The target is the probable ribonuclease P/MRP protein subunit POP5.

Target sequence: MVGFKNRYMVMEVFLNPNRDKVGDDSVIITQFNVSKAVKESLLENFGECGLASSLGSFQVKYVNSITNVCIIRVSREEYQKVWSAITMVTNIANCPVVFNLLDLSGSIRACKNAALKCEESKFEQYKLMVGDRFSSADSDRMNSYLDRIKVLEH

Starting binder sequence: DEDDDDLSREERKLFIELHQLIVKVGKKNPDLAEKFFEFLRKNLDKGIEEILKEFYDENYDEIEAGQ

The predicted pose of the binder on its target:
Amino acid sequence: MVGFKNRYMVMEVFLNPNRDKVGDDSVIITQFNVSKAVKESLLENFGECGLASSLGSFQVKYVNSITNVCIIRVSREEYQKVWSAITMVTNIANCPVVFNLLDLSGSIRACKNAALKCEESKFEQYKLMVGDRFSSADSDRMNSYLDRIKVLEH
Amino acid sequence: DEDDDDLSREERKLFIELHQLIVKVGKKNPDLAEKFFEFLRKNLDKGIEEILKEFYDENYDEIEAGQ
């Protein structure tokens, strides 16, 4: 094995109920908001040097705002620090959150397979929860998310 | 080759299980979860198994009470 290696974290985000912002707010869990929260946690917990060392390899590669699943890439050398920073995130856009790790992999291929499994399971749960209200637009949006996973590159 | 996965099954399982434990402990005992985060941040130069053993050894009574 030669060259630089990455780590891919498939995460789910649990949103605690929040008060005034839930009703009319747009999407809370976005690529921008997740990236910002993790970078702020890196800065707060590991300082400017700690953040800077991870920035070169850190990327939020995917966010599904229906399931709150995201994929975060970082170098093999930096992943434990970034993982710990993620566990320390307590809010995103003033909404209390908790991250949970669904999968950890060393290749984009393994990551995509795990993420597809997770998303398909969560979409089936969502379909059961909403029942007859599940629309063709919901189905199209879900398929669009799965297609985005399928085309991810390292 | 970007398709080669050099992550062991043991390390993958350890991190998934560790994270689930952190979430569970955080719901029941937020102070203990915060102690773990502080310990982890200060000890990133160690392997995760060593970190867990040391944390357990130092906090055994509080971990047992949190069950």

All structures and effects on binding described here come from computed models of the complex, not from measurements.

Would phenylalanine in place of the binder's Asp3 mature its predicted affinity? No, predicted affinity stays about flat, and the starting design remains the template, the best design so far on which each variant is built. The loop aspartate only grazes the target's Ser107 and Arg109, and the phenylalanine only grazes its Lys5, so little is lost or gained.

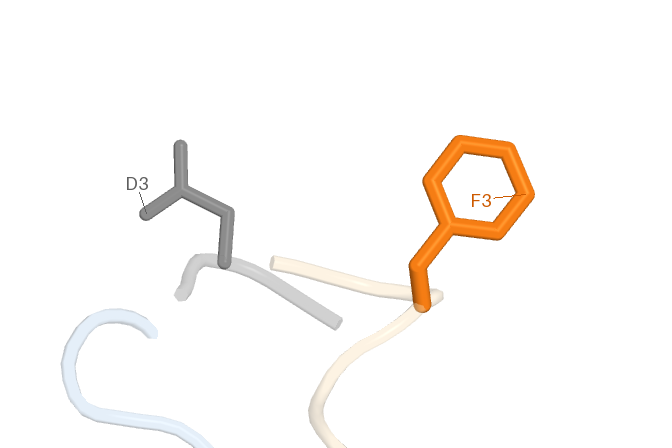
Phenylalanine in place of binder Asp3, with the old binder overlaid on the new pose; old side chains are gray, new ones orange and target residues blue, though none is close enough to draw here. Each close-up shows one of several predicted models, with close polar atoms joined by dashes; only those that persist from model to model count as bonds in the text.

What does lysine in place of Arg41 do to modelled affinity? It raises it greatly, and this variant becomes the template. From the binder's second helix, both side chains hydrogen-bond to the target's Asn45 and rest against it and Phe46. Lysine also meets target Met88, while binder Ile16 gains target Leu102. Its slimmer charged tip may fit better here, though these modest contact changes do not fully explain the gain.

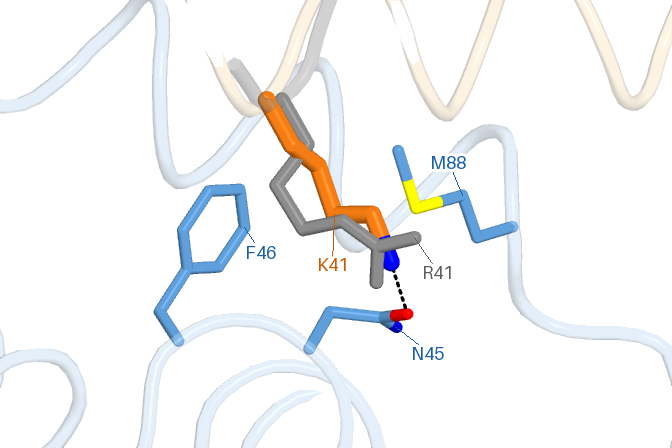
Lysine in place of binder Arg41, with target Asn45, Phe46 and Met88.

Does a variant with aspartate in place of Glu2, tyrosine in place of Phe37 and arginine in place of Lys41 qualify as an improvement? It doesn't; predicted binding goes down. Binder position 2 stays peripheral, Tyr37 adds a hydrogen bond to the backbone of target Thr87, and binder Ile16 loses target Leu102. Arginine reaches target Met88 this time, so that contact alone is unlikely to explain lysine's earlier advantage.

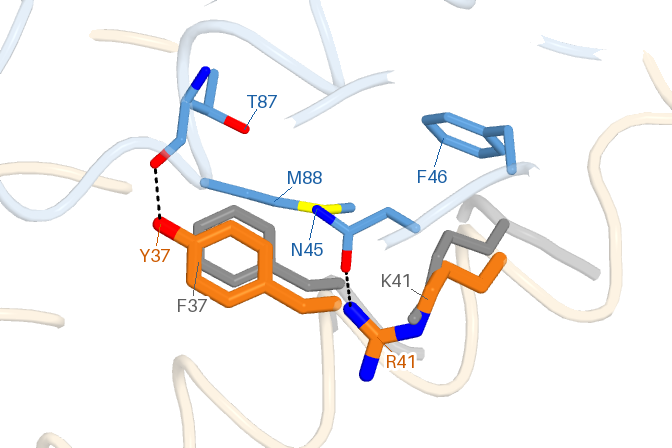
Arginine in place of binder Lys41 and tyrosine in place of Phe37, with target Asn45, Phe46, Thr87 and Met88.

Does phenylalanine in place of Asp3 enhance predicted affinity now that the template carries Lys41? No, it is comparable. The aspartate merely brushes target Ser107, Ile108 and Arg109, and the aromatic ring finds no lasting partner.

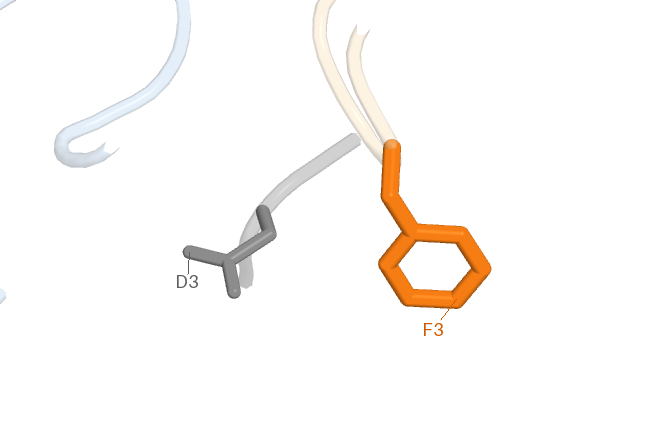
Phenylalanine in place of binder Asp3, with the old binder overlaid on the new pose.

Would isoleucine in place of Leu40 count as a maturing mutation? No, it sharply erodes predicted affinity. On the binder's second helix, leucine lies against target Trp83 and Ser84, whereas isoleucine keeps only Ser84. The two are the same size, but isoleucine branches next to the backbone, which may suit both the helix and the local packing less well.

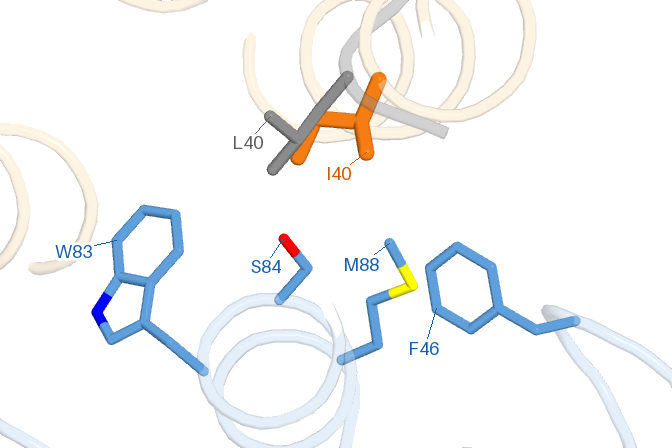
Isoleucine in place of binder Leu40, with target Phe46, Trp83, Ser84 and Met88.

What do tryptophan in place of Glu11, glutamine in place of Ile22 and leucine in place of Val23 do to expected affinity? They reduce it severely, and the binder can no longer be placed reliably. In the template, these first-helix residues respectively hydrogen-bond to target Tyr79, contact its Trp83 and contact its Val98. Added bulk or polarity could disturb that fit, but no single mutation can be blamed.

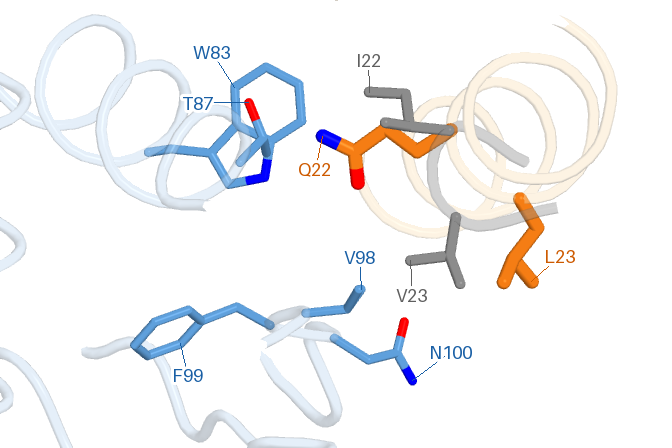
Leucine in place of binder Val23 and glutamine in place of Ile22, laid onto the earlier pose, with target Trp83, Thr87 and Val98 to Asn100.

If only gains are kept, does alanine in place of Ile48 qualify? It doesn't; computed binding goes down. Isoleucine, on the binder's third helix, lightly touches target Gln80 and Trp83, and alanine retains only a faint contact with Gln80. Such marginal contacts offer little explanation for the drop.

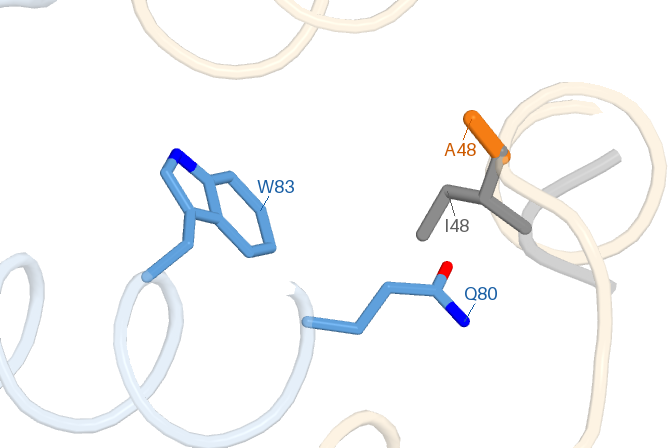
Alanine in place of binder Ile48, with target Gln80 and Trp83.

Does the variant with aspartate in place of Glu2 show enhanced predicted affinity over the template? No, the two are comparable. Glutamate skims target Ser107, while aspartate settles against it and hydrogen-bonds to the target's His154 and Ile108 backbone. Binder Asp4 also gains a salt bridge to target Lys5. Polar contacts from a terminal loop may bring little because water competes for them.

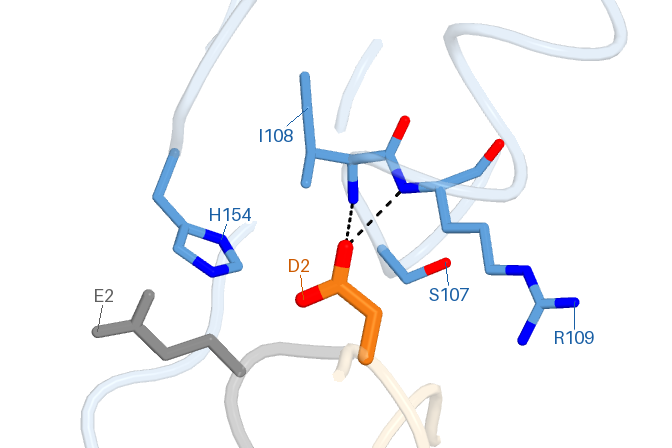
Aspartate in place of binder Glu2, with the old binder overlaid on the new pose, beside target Ser107, Ile108, Arg109 and His154.

Would asparagine in place of Lys46 be expected to mature affinity? No, it erodes predicted affinity. This loop lysine has only a glancing contact with target Gln80, and asparagine has no stable contact at all. Binder Ile16 also loses target Leu102. Losing the positive charge may matter, but the contacts leave the cause unclear.

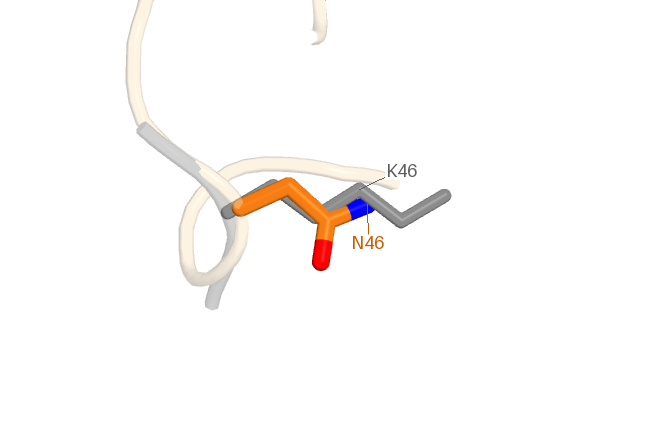
Asparagine in place of binder Lys46, with no target residue near enough to draw.

How does tryptophan in place of Ile22 affect modelled affinity? It reduces it greatly. Isoleucine on the binder's first helix sits against target Trp83, whereas the new ring lies on target Thr87. Binder Asp4 gains a salt bridge to target Lys5, and binder Ile16 loses target Leu102. The indole is probably too bulky for the space beside Trp83.

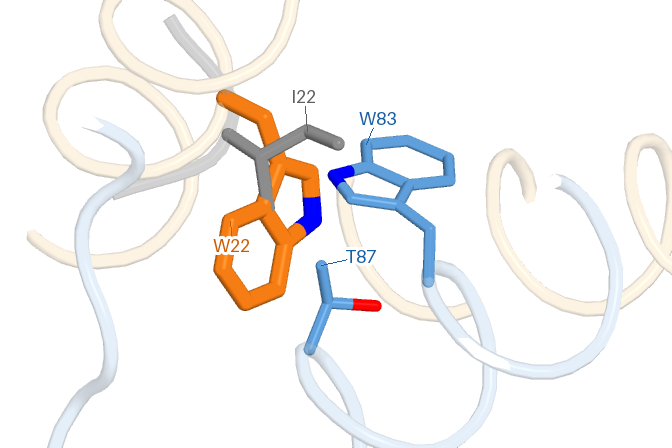
Tryptophan in place of binder Ile22, with target Trp83 and Thr87.

Do glutamine in place of Asp3, valine in place of His19 and glutamine in place of Lys41 together earn a place in the template? They don't; predicted binding falls steeply, and the pose changes. On the binder's first helix, His19 nestles among target Met11, Trp83, Thr87 and Phe99 to Leu101, hydrogen-bonding to Trp83 and the backbones of Phe99 and Leu101. Valine's side chain cannot form those bonds and meets only Thr87. Binder Gln41 leaves target Asn45 for Pro96, and binder Gln3 has no steady partner. The histidine is a plausible suspect, though this variant does not isolate it.

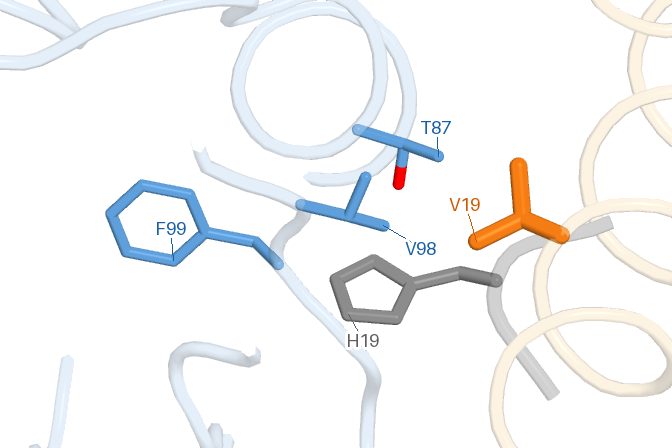
Valine in place of binder His19, with the old binder overlaid on the new pose, beside target Thr87, Val98 and Phe99.

Does tyrosine in place of Phe37, on its own, enhance computed affinity? No, it is comparable. Either ring on the second helix covers target Thr87 and Met88, and tyrosine adds a hydrogen bond to the Thr87 backbone. The backbone of binder Lys46 gains a bond to target Gln80, while binder Leu40 loses target Trp83. With the mutations at binder positions 2 and 37 each neutral alone, Arg41 becomes the likeliest cause of their earlier joint decline.

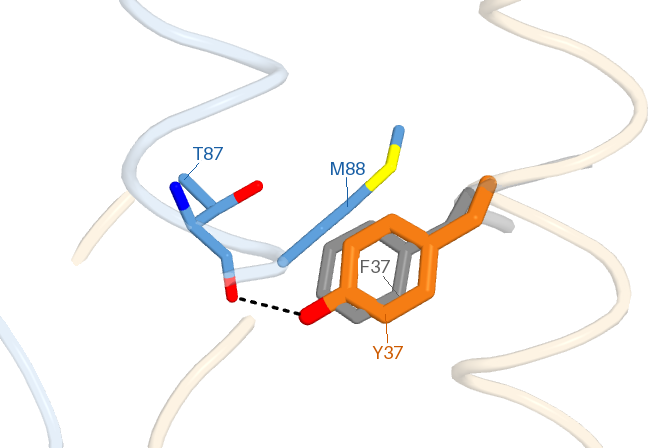
Tyrosine in place of binder Phe37, with target Thr87 and Met88.

Would asparagine in place of His19 be considered a maturing mutation? No, it heavily erodes predicted affinity. Asparagine hydrogen-bonds to target Trp83 and Asn100, but lacks histidine's bonds to the strand backbone and much of its packing. Binder Ile16 loses target Leu101 to Asp103, and new contacts from binder Phe15, Phe36 and Phe37 do not compensate. Polarity alone seems insufficient without the reach and shape of the imidazole ring.

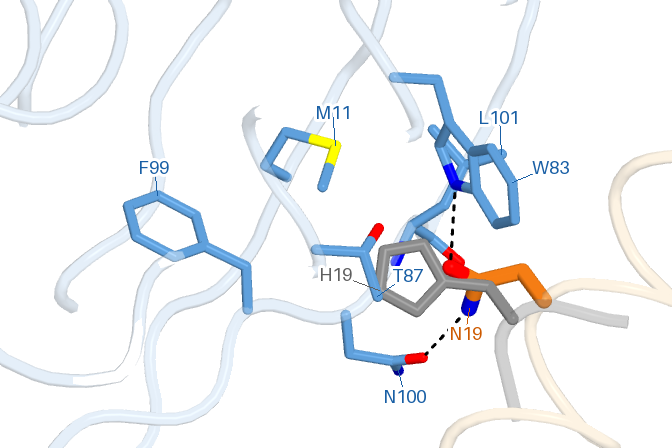
Asparagine in place of binder His19, with target Met11, Trp83, Thr87 and Phe99 to Leu101.

Does combining phenylalanine in place of Asp3, lysine in place of Leu44 and alanine in place of Ile48 qualify as an improvement? It qualifies; predicted binding goes up, and all three mutations enter the template. In a binder loop, Leu44 contacts target Phe46, Gln80 and Lys81; lysine keeps Phe46 and reaches Asn45, hydrogen-bonding to its backbone. Binder Ala48 now sits against target Gln80 and Trp83 and bonds to Gln80 through its own backbone, while binder Phe3 stays marginal.

Elsewhere, binder Phe15 and Gln20 engage target Leu101, and binder Glu11 and Phe15 let go of target Tyr79. Since Ala48 alone does worse and Phe3 alone is neutral, a small residue at position 48 may help only when its neighbours rearrange. Lys44 is not tested alone, so the credit belongs to the combination.

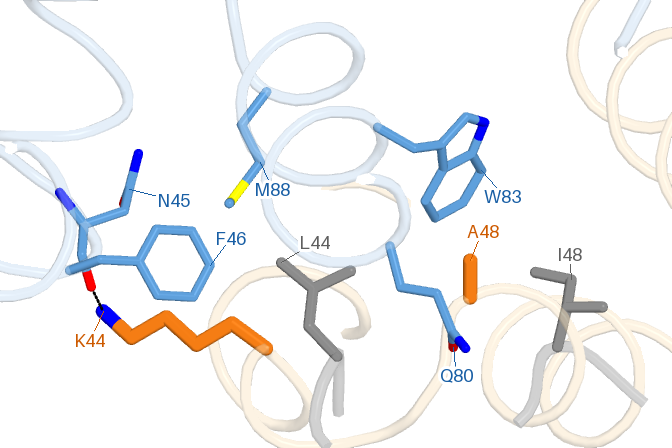
Lysine in place of binder Leu44 and alanine in place of Ile48, with the old binder overlaid on the new pose, beside target Asn45, Phe46, Gln80, Trp83 and Met88.

Do leucine in place of Asp4, phenylalanine in place of His19 and asparagine in place of Gln20 enhance predicted affinity over the new template? No, it is greatly diminished, and no trustworthy pose emerges. In the template, loop residue Asp4 forms a salt bridge with target Arg7, while binder His19 and Gln20 hydrogen-bond to the backbones of target Phe99 and Leu101, respectively. Leucine and phenylalanine cannot supply such polar links, and asparagine may fall short, but their separate effects are unknown.

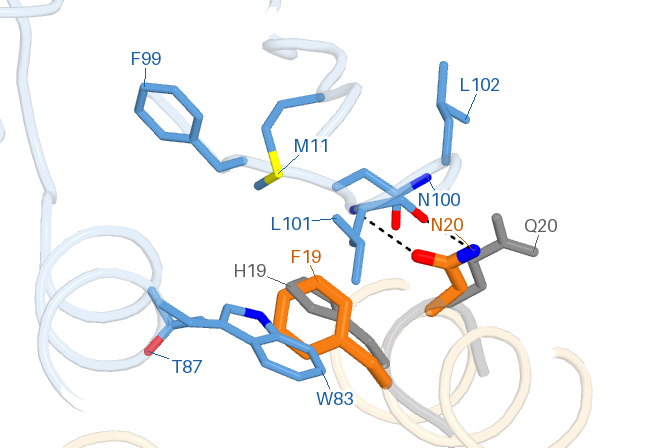
Phenylalanine in place of binder His19 and asparagine in place of Gln20, with target Met11, Trp83, Thr87 and Phe99 to Leu102.

What does leucine in place of Lys27 do to expected affinity? It leaves it essentially alone. From the first helix, both residues lean on target Phe14. Leucine adds target Val98, while binder Leu7 loses target Leu104. Lysine's hydrocarbon stem may already provide the packing that is useful here.

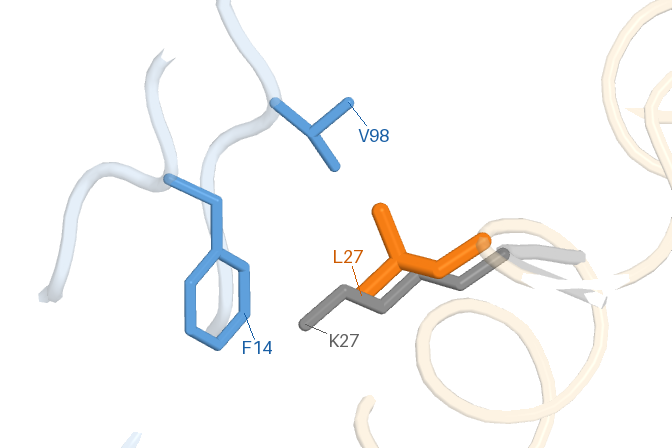
Leucine in place of binder Lys27, with target Phe14 and Val98.

Is a variant with isoleucine in place of Leu7, threonine in place of Val23 and isoleucine in place of Lys27 worth carrying forward? It isn't; modelled binding is about flat. Binder Ile7, in the opening loop, loosens contact with target Leu104. Binder Thr23 keeps target Phe14 and Asn100 but loses Val98, and binder Ile27 keeps Phe14. Gains elsewhere may offset the losses: binder Phe3 meets target Leu104 and Ser105, and binder Arg12 forms a salt bridge with target Asp103.

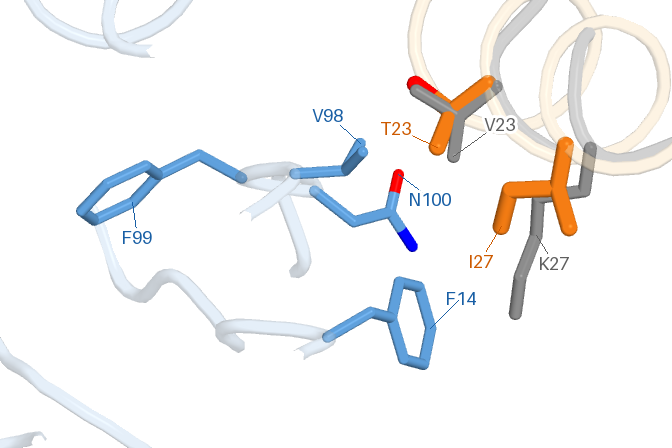
Threonine in place of binder Val23 and isoleucine in place of Lys27, with target Phe14 and Val98 to Asn100.

Does aspartate in place of Glu2 enhance predicted affinity on this template? No, it is again comparable. Where glutamate brushes target Ser107, aspartate contacts Ser107 and Ala110 and forms a backbone-to-backbone hydrogen bond with target Gly106. Binder Asp6 loses its salt bridge to target Arg76 and binder Leu7 loses target Leu104, so the loop appears to trade one set of contacts for another.

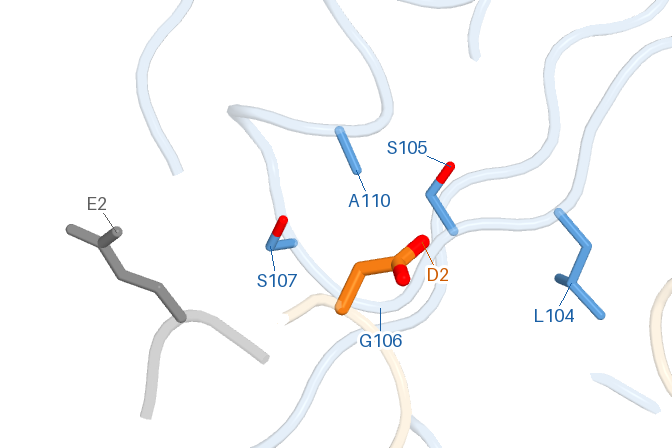
Aspartate in place of binder Glu2, with the old binder overlaid on the new pose, beside target Leu104 to Ser107 and Ala110.

The best design carries phenylalanine in place of Asp3, lysine in place of both Arg41 and Leu44, and alanine in place of Ile48. It is predicted to bind far better than the starting design, with a confidently modelled interface.

Final binder sequence: DEFDDDLSREERKLFIELHQLIVKVGKKNPDLAEKFFEFLKKNKDKGAEEILKEFYDENYDEIEAGQ

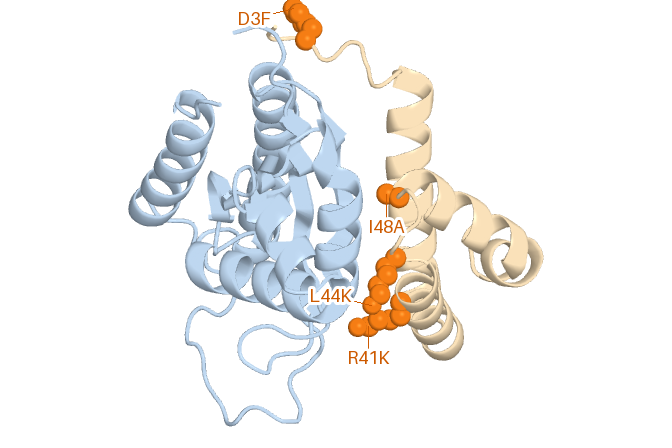
The whole final complex, with the target pale blue, the binder pale orange and side chains that differ from the start as orange spheres.

The predictions favor a binder that surrounds the target's Trp83 with well-fitted hydrophobic side chains, here Phe15, Leu40, Ala48, Ile51 and Leu52. They favor histidine at binder position 19, linking that tryptophan to the target strand at Phe99, supported by binder Ile16 and Gln20 at target Leu101. Near the target's Asn45, Phe46 and Met88, they prefer lysine to arginine at binder position 41 and accept phenylalanine or tyrosine at 37. Binder Lys44 and Ala48 are favored as part of a combination that includes Phe3.

The models argue against replacing the binder's His19, putting tryptophan at 22, isoleucine at 40 or asparagine at 46, and trimming Ile48 on its own. Extra contacts from the binder's N-terminal loop or position 27 bring no clear predicted gain.